# Antibody Fv variants against photoactive yellow protein

Target, photoactive yellow protein from Alphaproteobacteria: MIVIDACELPDFDAPRLAMAIEALPSEAVDTLPFGAIRLGDDGKVEYYSAAERHLSGSGDHDRIGLDFFSQIAPCMDNADFRGRVERARASGKLDLEFSHVGDFEDRDRELTVRIQSASTGGYWIFMRRD

Starting Fv, numbered sequentially along each chain: VH: QVQLQESGPGLVKPSETLSLTCTVSGFSVSNKGLHWVRQAPGKGLEWLGVIWMGGVLDYNTPFTSRLTISVDTSKNQFSLKLSSVTAADTAVYYCARSIGGALAHWGQGTLVTVSS VL: EIVLTQSPDFQSVTPKEKVTITCRASQSVSYFLHWYQQKPDQSPKLLIKHASTLESGIPSRFSGSGSGTDFTLTINSLEAEDAATYYCQQNKVAPVTFGQGTKLEIK

This is the structural model for those sequences.
Amino acid sequence: MIVIDACELPDFDAPRLAMAIEALPSEAVDTLPFGAIRLGDDGKVEYYSAAERHLSGSGDHDRIGLDFFSQIAPCMDNADFRGRVERARASGKLDLEFSHVGDFEDRDRELTVRIQSASTGGYWIFMRRD
Amino acid sequence: QVQLQESGPGLVKPSETLSLTCTVSGFSVSNKGLHWVRQAPGKGLEWLGVIWMGGVLDYNTPFTSRLTISVDTSKNQFSLKLSSVTAADTAVYYCARSIGGALAHWGQGTLVTVSS
Amino acid sequence: EIVLTQSPDFQSVTPKEKVTITCRASQSVSYFLHWYQQKPDQSPKLLIKHASTLESGIPSRFSGSGSGTDFTLTINSLEAEDAATYYCQQNKVAPVTFGQGTKLEIK
Repeated sequence: MIVIDACELPDFDAPRLAMAIEALPSEAVDTLPFGAIRLGDDGKVEYYSAAERHLSGSGDHDRIGLDFFSQIAPCMDNADFRGRVERARASGKLDLEFSHVGDFEDRDRELTVRIQSASTGGYWIFMRRD
Repeated sequence: QVQLQESGPGLVKPSETLSLTCTVSGFSVSNKGLHWVRQAPGKGLEWLGVIWMGGVLDYNTPFTSRLTISVDTSKNQFSLKLSSVTAADTAVYYCARSIGGALAHWGQGTLVTVSS
Repeated sequence: EIVLTQSPDFQSVTPKEKVTITCRASQSVSYFLHWYQQKPDQSPKLLIKHASTLESGIPSRFSGSGSGTDFTLTINSLEAEDAATYYCQQNKVAPVTFGQGTKLEIK
């Protein structure tokens, strides 16, 4: 038994979810029951979890380097999602939680979204489907 | 039964600050854009700004120097202050709640007249 | 800023007729466009959200269509209570903007 690091996956409500996620190997992040995406300062995808690919129905397509809002998630490219994140980011560290209506091809699906600053200078987007 | 109700003085003197409060009730916490919209007599709708839970704000460009939107969670209220008013600020002021970017719930509106 | 231009500004219409109101955006708003009805001395009332989704409680004679820059509100078989001013609104890009309004009167 390896006593010191019996890894427990963080739940969606963990206060420092981004930090907890960054401490995990990518294989563990890919098994989470919620989506995890990391964007750089430029809005391009740096990490796109397998959990998110499965939950969103986007398949196995490589998302790294794509512009998230214009190339992956036009359903979130609006004042309410993108605009809210950009306003909050301009005022400092990100730590947001909100509901959003619209999930890729399902315009009416409600999501719970958390946004937290990444250690890399960009930010994480976490999405739980309700 | 979501309800929004505006309150505040109906008459404000030029150069003073217009101050309104919206009292809200009946909503579940899920998508919480709280907006102010105004309508000058005989004119169309003009968006003023929004506050989201957590204090994230966005103001319409002409109002950025004069407008403050704030929330008081203990009173279940959010507020508008517009400084340095002129007759051009005479309007019916509405508070509204957005869901998915659509303004689904509106208050009844309150007329504010800017006059000496 | 995205300008929404409605047509017509005003229309006098006969009951039972089909009425079409258009909203044109100065740049694409995707499907992030909504329609409101405002009767005299009343608050605006949401009719259609996200271009085409009818709000709960709104009569089925109202429908919306379009995407990108060109949107249409249709009232099939107009009724007397539909006399009102109609507005489109976008939330694709801040600031949130409204069209200038279309006033419908019943002959």

All structures here are modeled, and every effect on binding is a prediction drawn from them, not a measurement.

## VH M53S

M53S, in CDR-H2, is predicted to boost binding over the starting Fv. VH Met53 has no consistent partner, whereas serine hydrogen-bonds to the backbone of target Glu97. Either that bond or the smaller side chain could be responsible. This variant becomes the template for further changes.

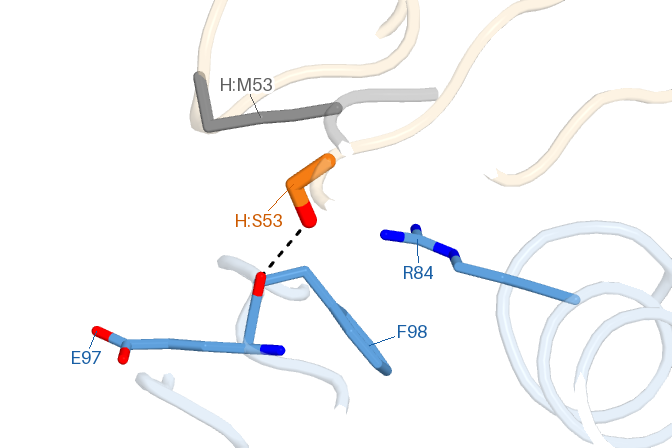
VH M53S near target Arg84, Glu97 and Phe98, with the old side chain gray, the new one orange and target residues blue. Only one of the repeated predictions is pictured each time, with dashes for its possible hydrogen bonds; some don't hold up in repeat predictions, and the text doesn't count them.

## VH S98R/G100E

With S98R/G100E in CDR-H3, computed binding goes down sharply, and the template stays. VH Ser98 and Gly100 both graze target Asp80, and the glycine also brushes target Val101. The variant cannot be placed reliably. Two long, charged side chains may crowd this loop, but their effects cannot be separated.

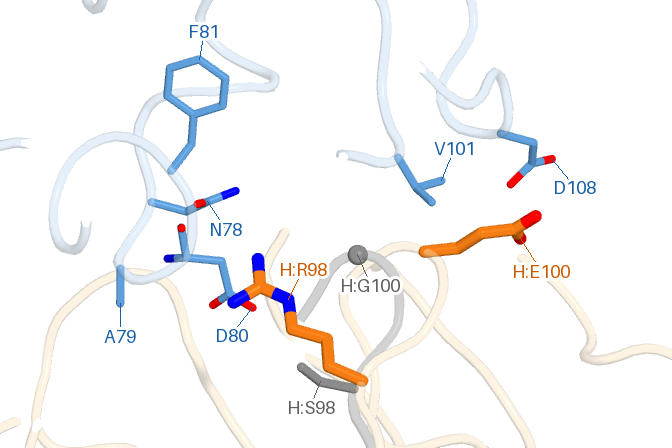
VH S98R/G100E laid onto the template's pose, near target Asp80, Val101 and Asp108.

## VH S53Q/VL F32H

Combining S53Q in CDR-H2 with F32H in CDR-L1 ranks far lower, and neither is kept. In the template, VH Ser53 bonds to the target's Glu97 backbone, and VL Phe32 rests against target Cys75 and Asn78. Either site could be disturbed, but the variant yields no trustworthy complex to inspect.

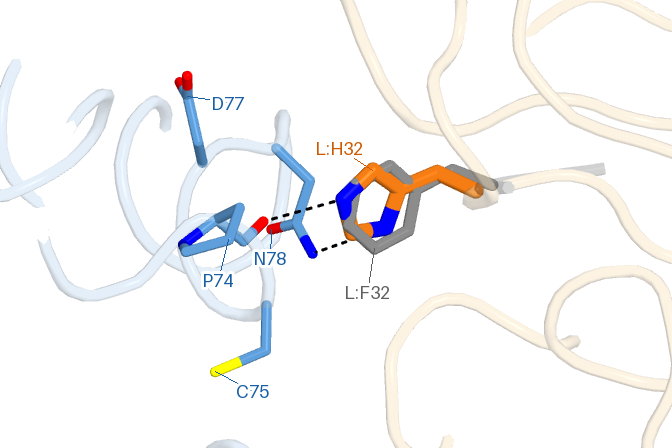
VL F32H beside target Pro74, Cys75, Asp77 and Asn78.

## VH V56A

V56A, in CDR-H2, is predicted to be strongly deleterious, so valine stays. VH Val56 lies against Arg84 and Ala88 on a helical part of the target, while the alanine variant has no dependable binding mode. Valine's two extra methyl groups probably supply nonpolar packing that alanine is too short to provide.

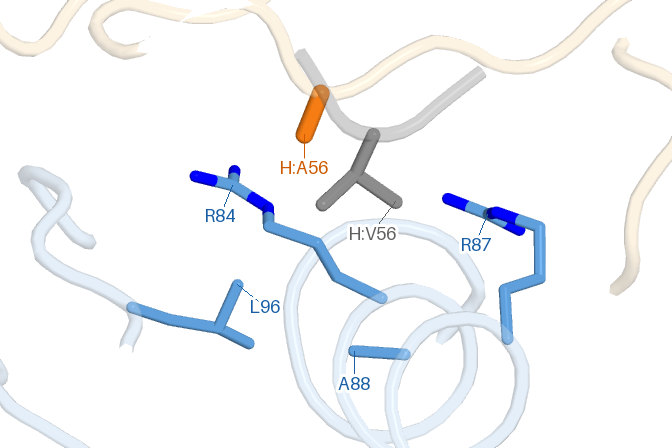
VH V56A with target Arg84, Arg87, Ala88 and Leu96.

## VL V93R/V96L

The CDR-L3 pair V93R/V96L ranks higher and becomes the template. VL Val93 only skims target Ala79, whereas arginine forms a salt bridge with target Asp77 and a hydrogen bond to its backbone, despite the nearby positive charge of target Arg82. VL Leu96 just reaches target Ala79, where valine had no stable contact, and VH Trp52 now packs there too. The charge pairing is a plausible source of the gain, though neither change is tested alone.

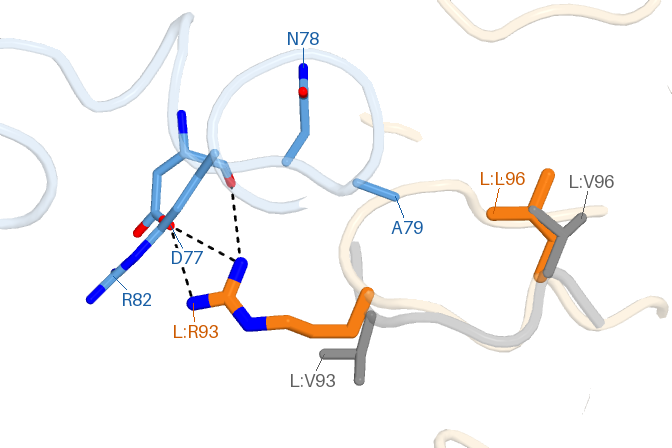
VL V93R/V96L with target Asp77, Asn78, Ala79 and Arg82.

## VH W52R

W52R, in CDR-H2, is predicted to be neutral and is not adopted. VH Trp52 covers target Ala79, Asp80 and Arg84. Arginine still packs against the last two and adds a salt bridge to Asp80, but brings like charge near Arg84. VH Ser53 gains a hydrogen bond to target Arg84, while VH Asp58 loses its packing against target Arg87. The gains and costs appear to cancel.

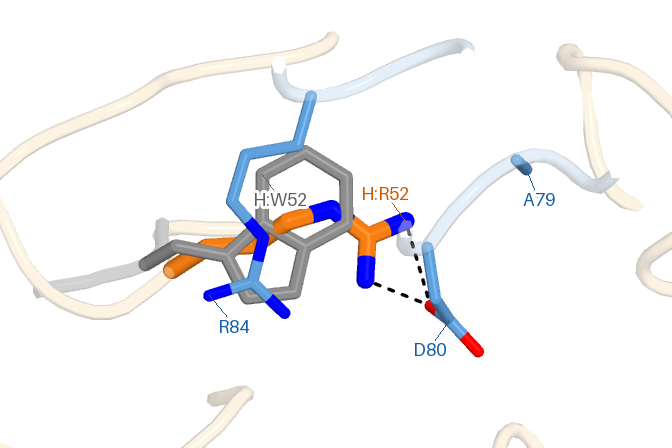
VH W52R beside target Ala79, Asp80 and Arg84.

## VH G101H

G101H, in CDR-H3, is predicted to diminish binding, so glycine remains. VH Gly101 lightly touches target Asp80. The histidine residue hydrogen-bonds to target Asn78, Asp80 and the Val101 backbone, and also packs against Val101. These added contacts do not explain the decline; loop strain from losing a flexible glycine is one possibility.

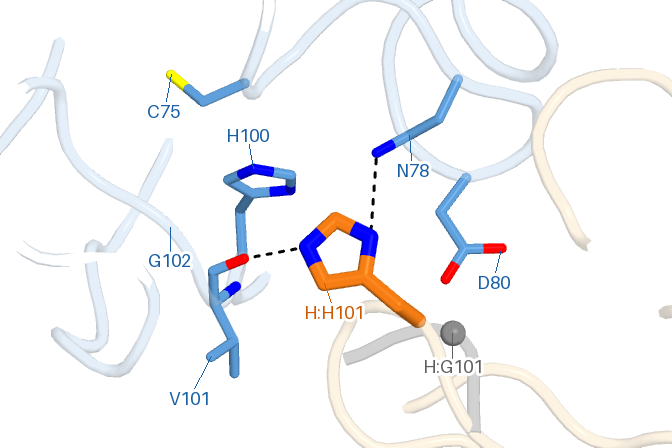
VH G101H among target Asn78, Asp80 and Val101.

## VL Y31K

The CDR-L1 variant Y31K ranks far worse and is dropped. VL Tyr31 lies against target Arg107, whereas lysine finds no lasting partner. VH Trp52 also loses its packing with target Ala79, although VH Ile99 gains packing with target Val101 and VL Phe32 with target Asp77. An aromatic ring likely suits the arginine better than another positive charge does.

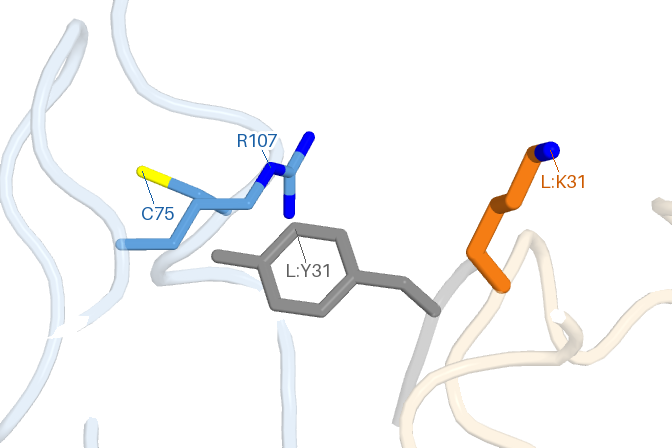
VL Y31K with target Cys75 and Arg107.

## VL T53S/R93H

Computed binding goes down with T53S in CDR-L2 and R93H in CDR-L3, leaving the template unchanged. VL Ser53 gives up threonine's faint contact with target Asp108. VL His93 merely brushes target Ala79, losing arginine's salt bridge and hydrogen bond to target Asp77, and VH Trp52 no longer packs against Ala79. Histidine is shorter than arginine and mostly uncharged, so the lost pairing is a likely, though unisolated, cause.

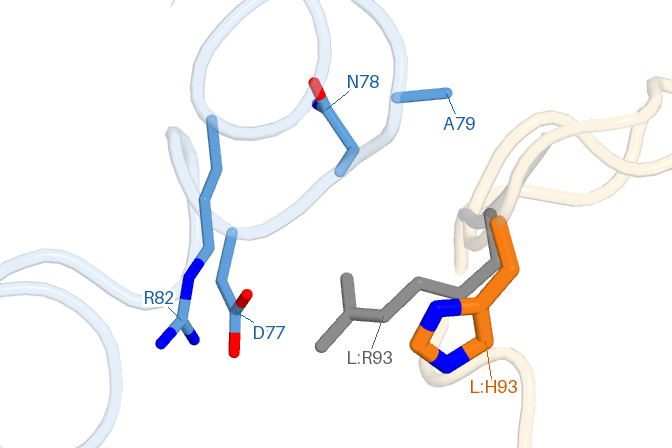
VL R93H near target Asp77, Ala79 and Arg82.

## VH W52E/VL F32P

Together, W52E in CDR-H2 and F32P in CDR-L1 are predicted to be highly deleterious, and both are discarded. They remove the VH ring covering target Ala79, Asp80 and Arg84 and the VL ring covering target Cys75 and Asn78. No reliable pose emerges, so charge repulsion from Asp80 and loop distortion by proline remain conjectures.

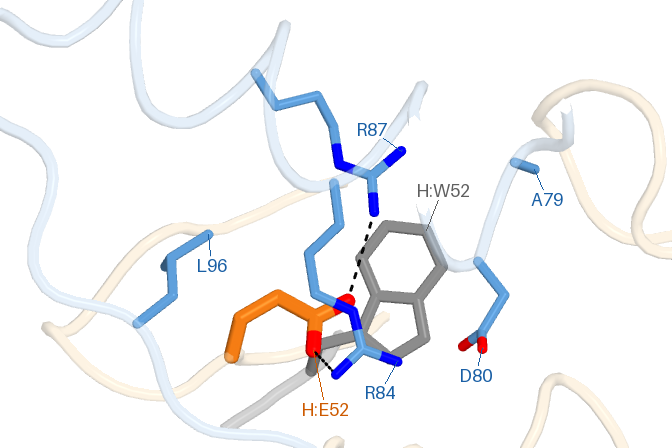
VH W52E with target Ala79, Asp80 and Arg84.

## VH G100I/VL S52Y

Pairing G100I in CDR-H3 with S52Y in CDR-L2 ranks much lower, and the template holds. Both positions previously made only glancing contact. VH Ile100 now packs against target Val101, while VL Tyr52 packs against and hydrogen-bonds to target Arg107. The contacts do not account for the loss, though this variant again replaces a CDR-H3 glycine.

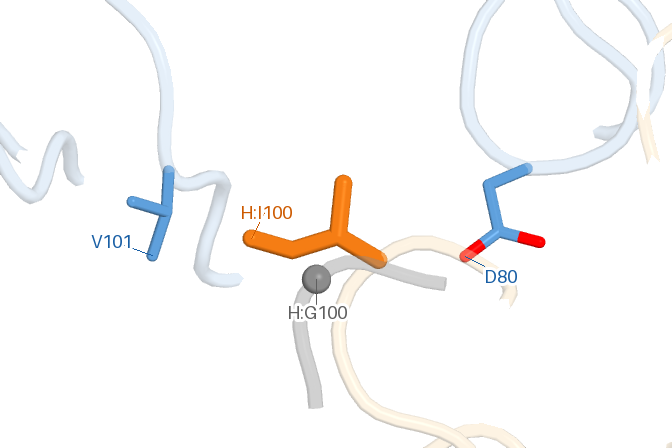
VH G100I beside target Asp80 and Val101.

## VL F32L/L96S

F32L/L96S, in CDR-L1 and CDR-L3, is predicted to diminish binding greatly and is set aside. The template's VL Phe32 covers target Cys75 and Asn78, and VL Leu96 grazes target Ala79. The variant's placement is uncertain. Leucine may substitute poorly for a flat ring, or serine may leave a gap.

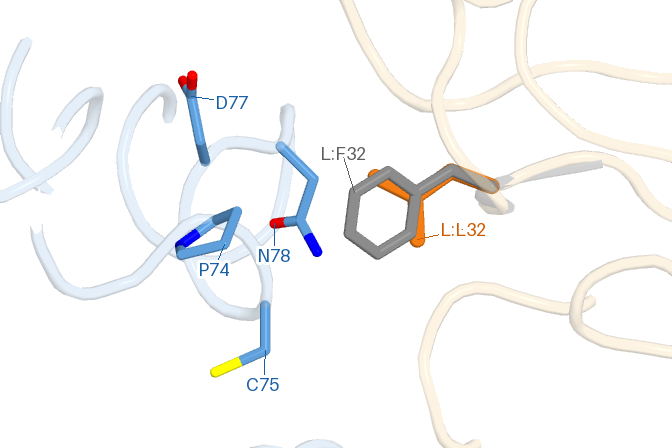
VL F32L laid onto the template's pose, near target Pro74, Cys75 and Asn78.

## VH N31E/G33D

N31E/G33D, in CDR-H1, is predicted to be beneficial, and both changes enter the template. VH Asn31 brushed target Ser99, while glutamate has no regular partner. VH Asp33, replacing a glycine without stable contacts, forms a salt bridge with target Arg84 despite lying near target Asp80. VH Ser53 shifts its hydrogen bonding from target Glu97 to Arg84, and packing against target Arg87 passes from VH Asp58 to VH Val56. Fuller engagement of Arg84 may explain the gain, which belongs to the pair.

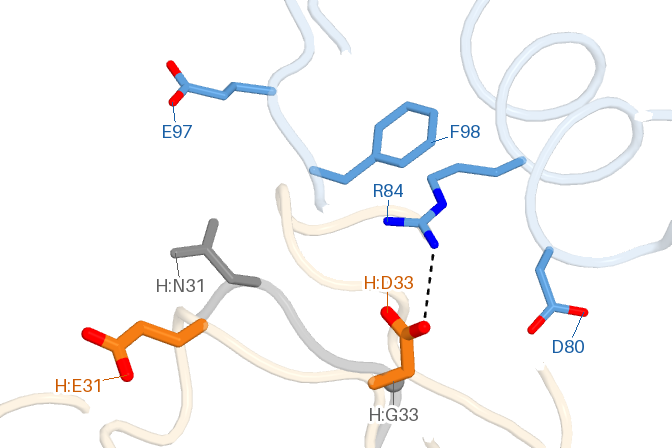
VH N31E/G33D with target Asp80, Arg84, Glu97 and Phe98.

## VH L57T/VL F32H

The variant with L57T in CDR-H2 and F32H in CDR-L1 ranks worse and is not retained. Either residue at VH position 57 only skims target Arg87. VL His32 preserves the packing against target Cys75 and Asn78 and adds a hydrogen bond to the target's Pro74 backbone, while VL Tyr31 gains packing with Cys75. However, VL Arg93 loses both links to target Asp77, which may outweigh these additions.

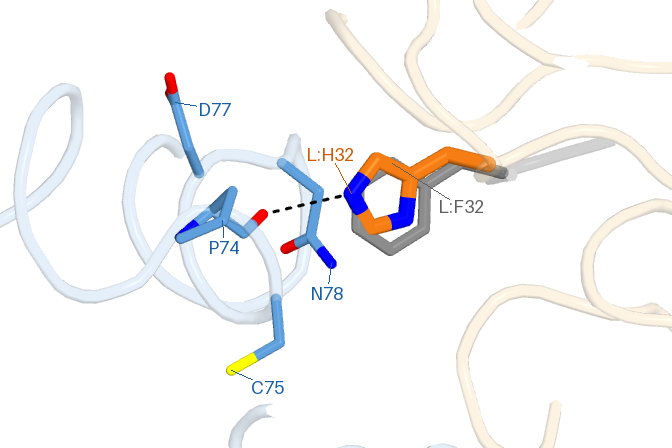
VL F32H with target Pro74, Cys75, Asp77 and Asn78.

## VL T53V/L96N

With T53V in CDR-L2 and L96N in CDR-L3, computed binding goes down, so neither carries forward. Their light contacts with target Asp108 and Ala79, respectively, persist. VL His50 gains contacts with target Val101 and Arg107, while VL Arg93 loses its hydrogen bond to the target's Asp77 backbone. These shifts offer no clear explanation.

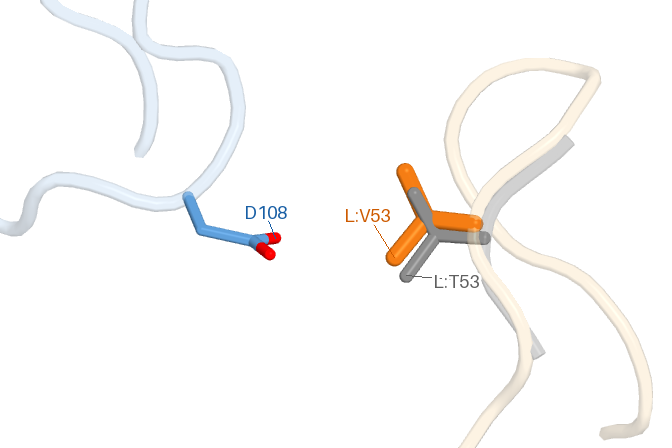
VL T53V beside target Asp108.

## VH S53G

S53G, in CDR-H2, ranks about the same, and the template keeps serine. VH Gly53 retains the hydrogen bond from its backbone to target Arg84 but lacks serine's side-chain bond. VL Arg93 also loses its bond to the target's Asp77 backbone. Neither lost bond seems essential.

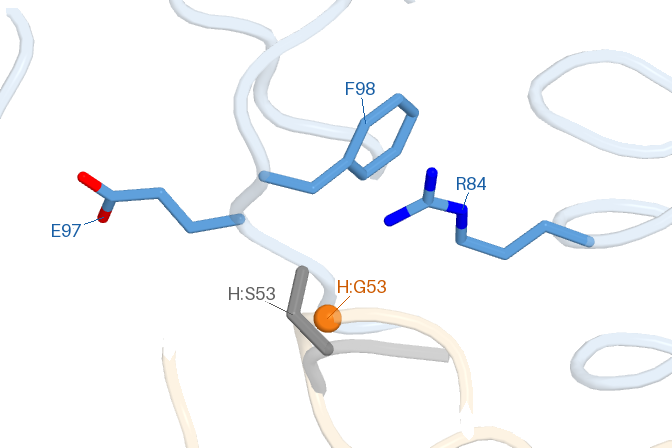
VH S53G near target Arg84, Glu97 and Phe98.

## The resulting Fv

The best design carries VH N31E/G33D/M53S and VL V93R/V96L. It ranks far higher than the starting Fv, and its interface is modeled with confidence.

Final sequence: VH: QVQLQESGPGLVKPSETLSLTCTVSGFSVSEKDLHWVRQAPGKGLEWLGVIWSGGVLDYNTPFTSRLTISVDTSKNQFSLKLSSVTAADTAVYYCARSIGGALAHWGQGTLVTVSS VL: EIVLTQSPDFQSVTPKEKVTITCRASQSVSYFLHWYQQKPDQSPKLLIKHASTLESGIPSRFSGSGSGTDFTLTINSLEAEDAATYYCQQNKRAPLTFGQGTKLEIK

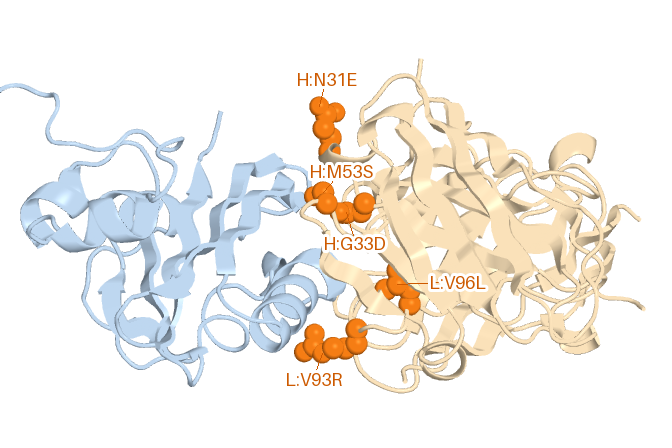
The whole final complex, with the target pale blue, the Fv pale orange and side chains that differ from the start as orange spheres.

## What the predictions favor

The predictions favor complementary charges on the target stretch from Asp77 to Arg87. VL Lys92 and Arg93 pair with target Asp77, while VH Asp33 and Asp58 pair with target Arg84 and Arg87, respectively. Between them, the backbones of VL Asn91 and Lys92 bond to target Ala79, and VL Asn91 and the VH Gly101 backbone bond to target Asp80.

Around these bonds, the preferred packing comes from VL Tyr31 against target Arg107, VL Phe32 against target Cys75 and Asn78, and VH Val56 against the helix. VH position 52 accepts a large tryptophan or arginine, and VH position 53 suits a small serine or glycine.

The predictions argue against lysine at VL position 31, alanine at VH position 56 and histidine at VH position 101. Replacing VH Gly100 or VL Phe32, or making VL position 96 polar, also fares poorly, though only paired changes test these. Extra contacts alone are a poor guide to computed binding, especially when they cost a CDR-H3 glycine.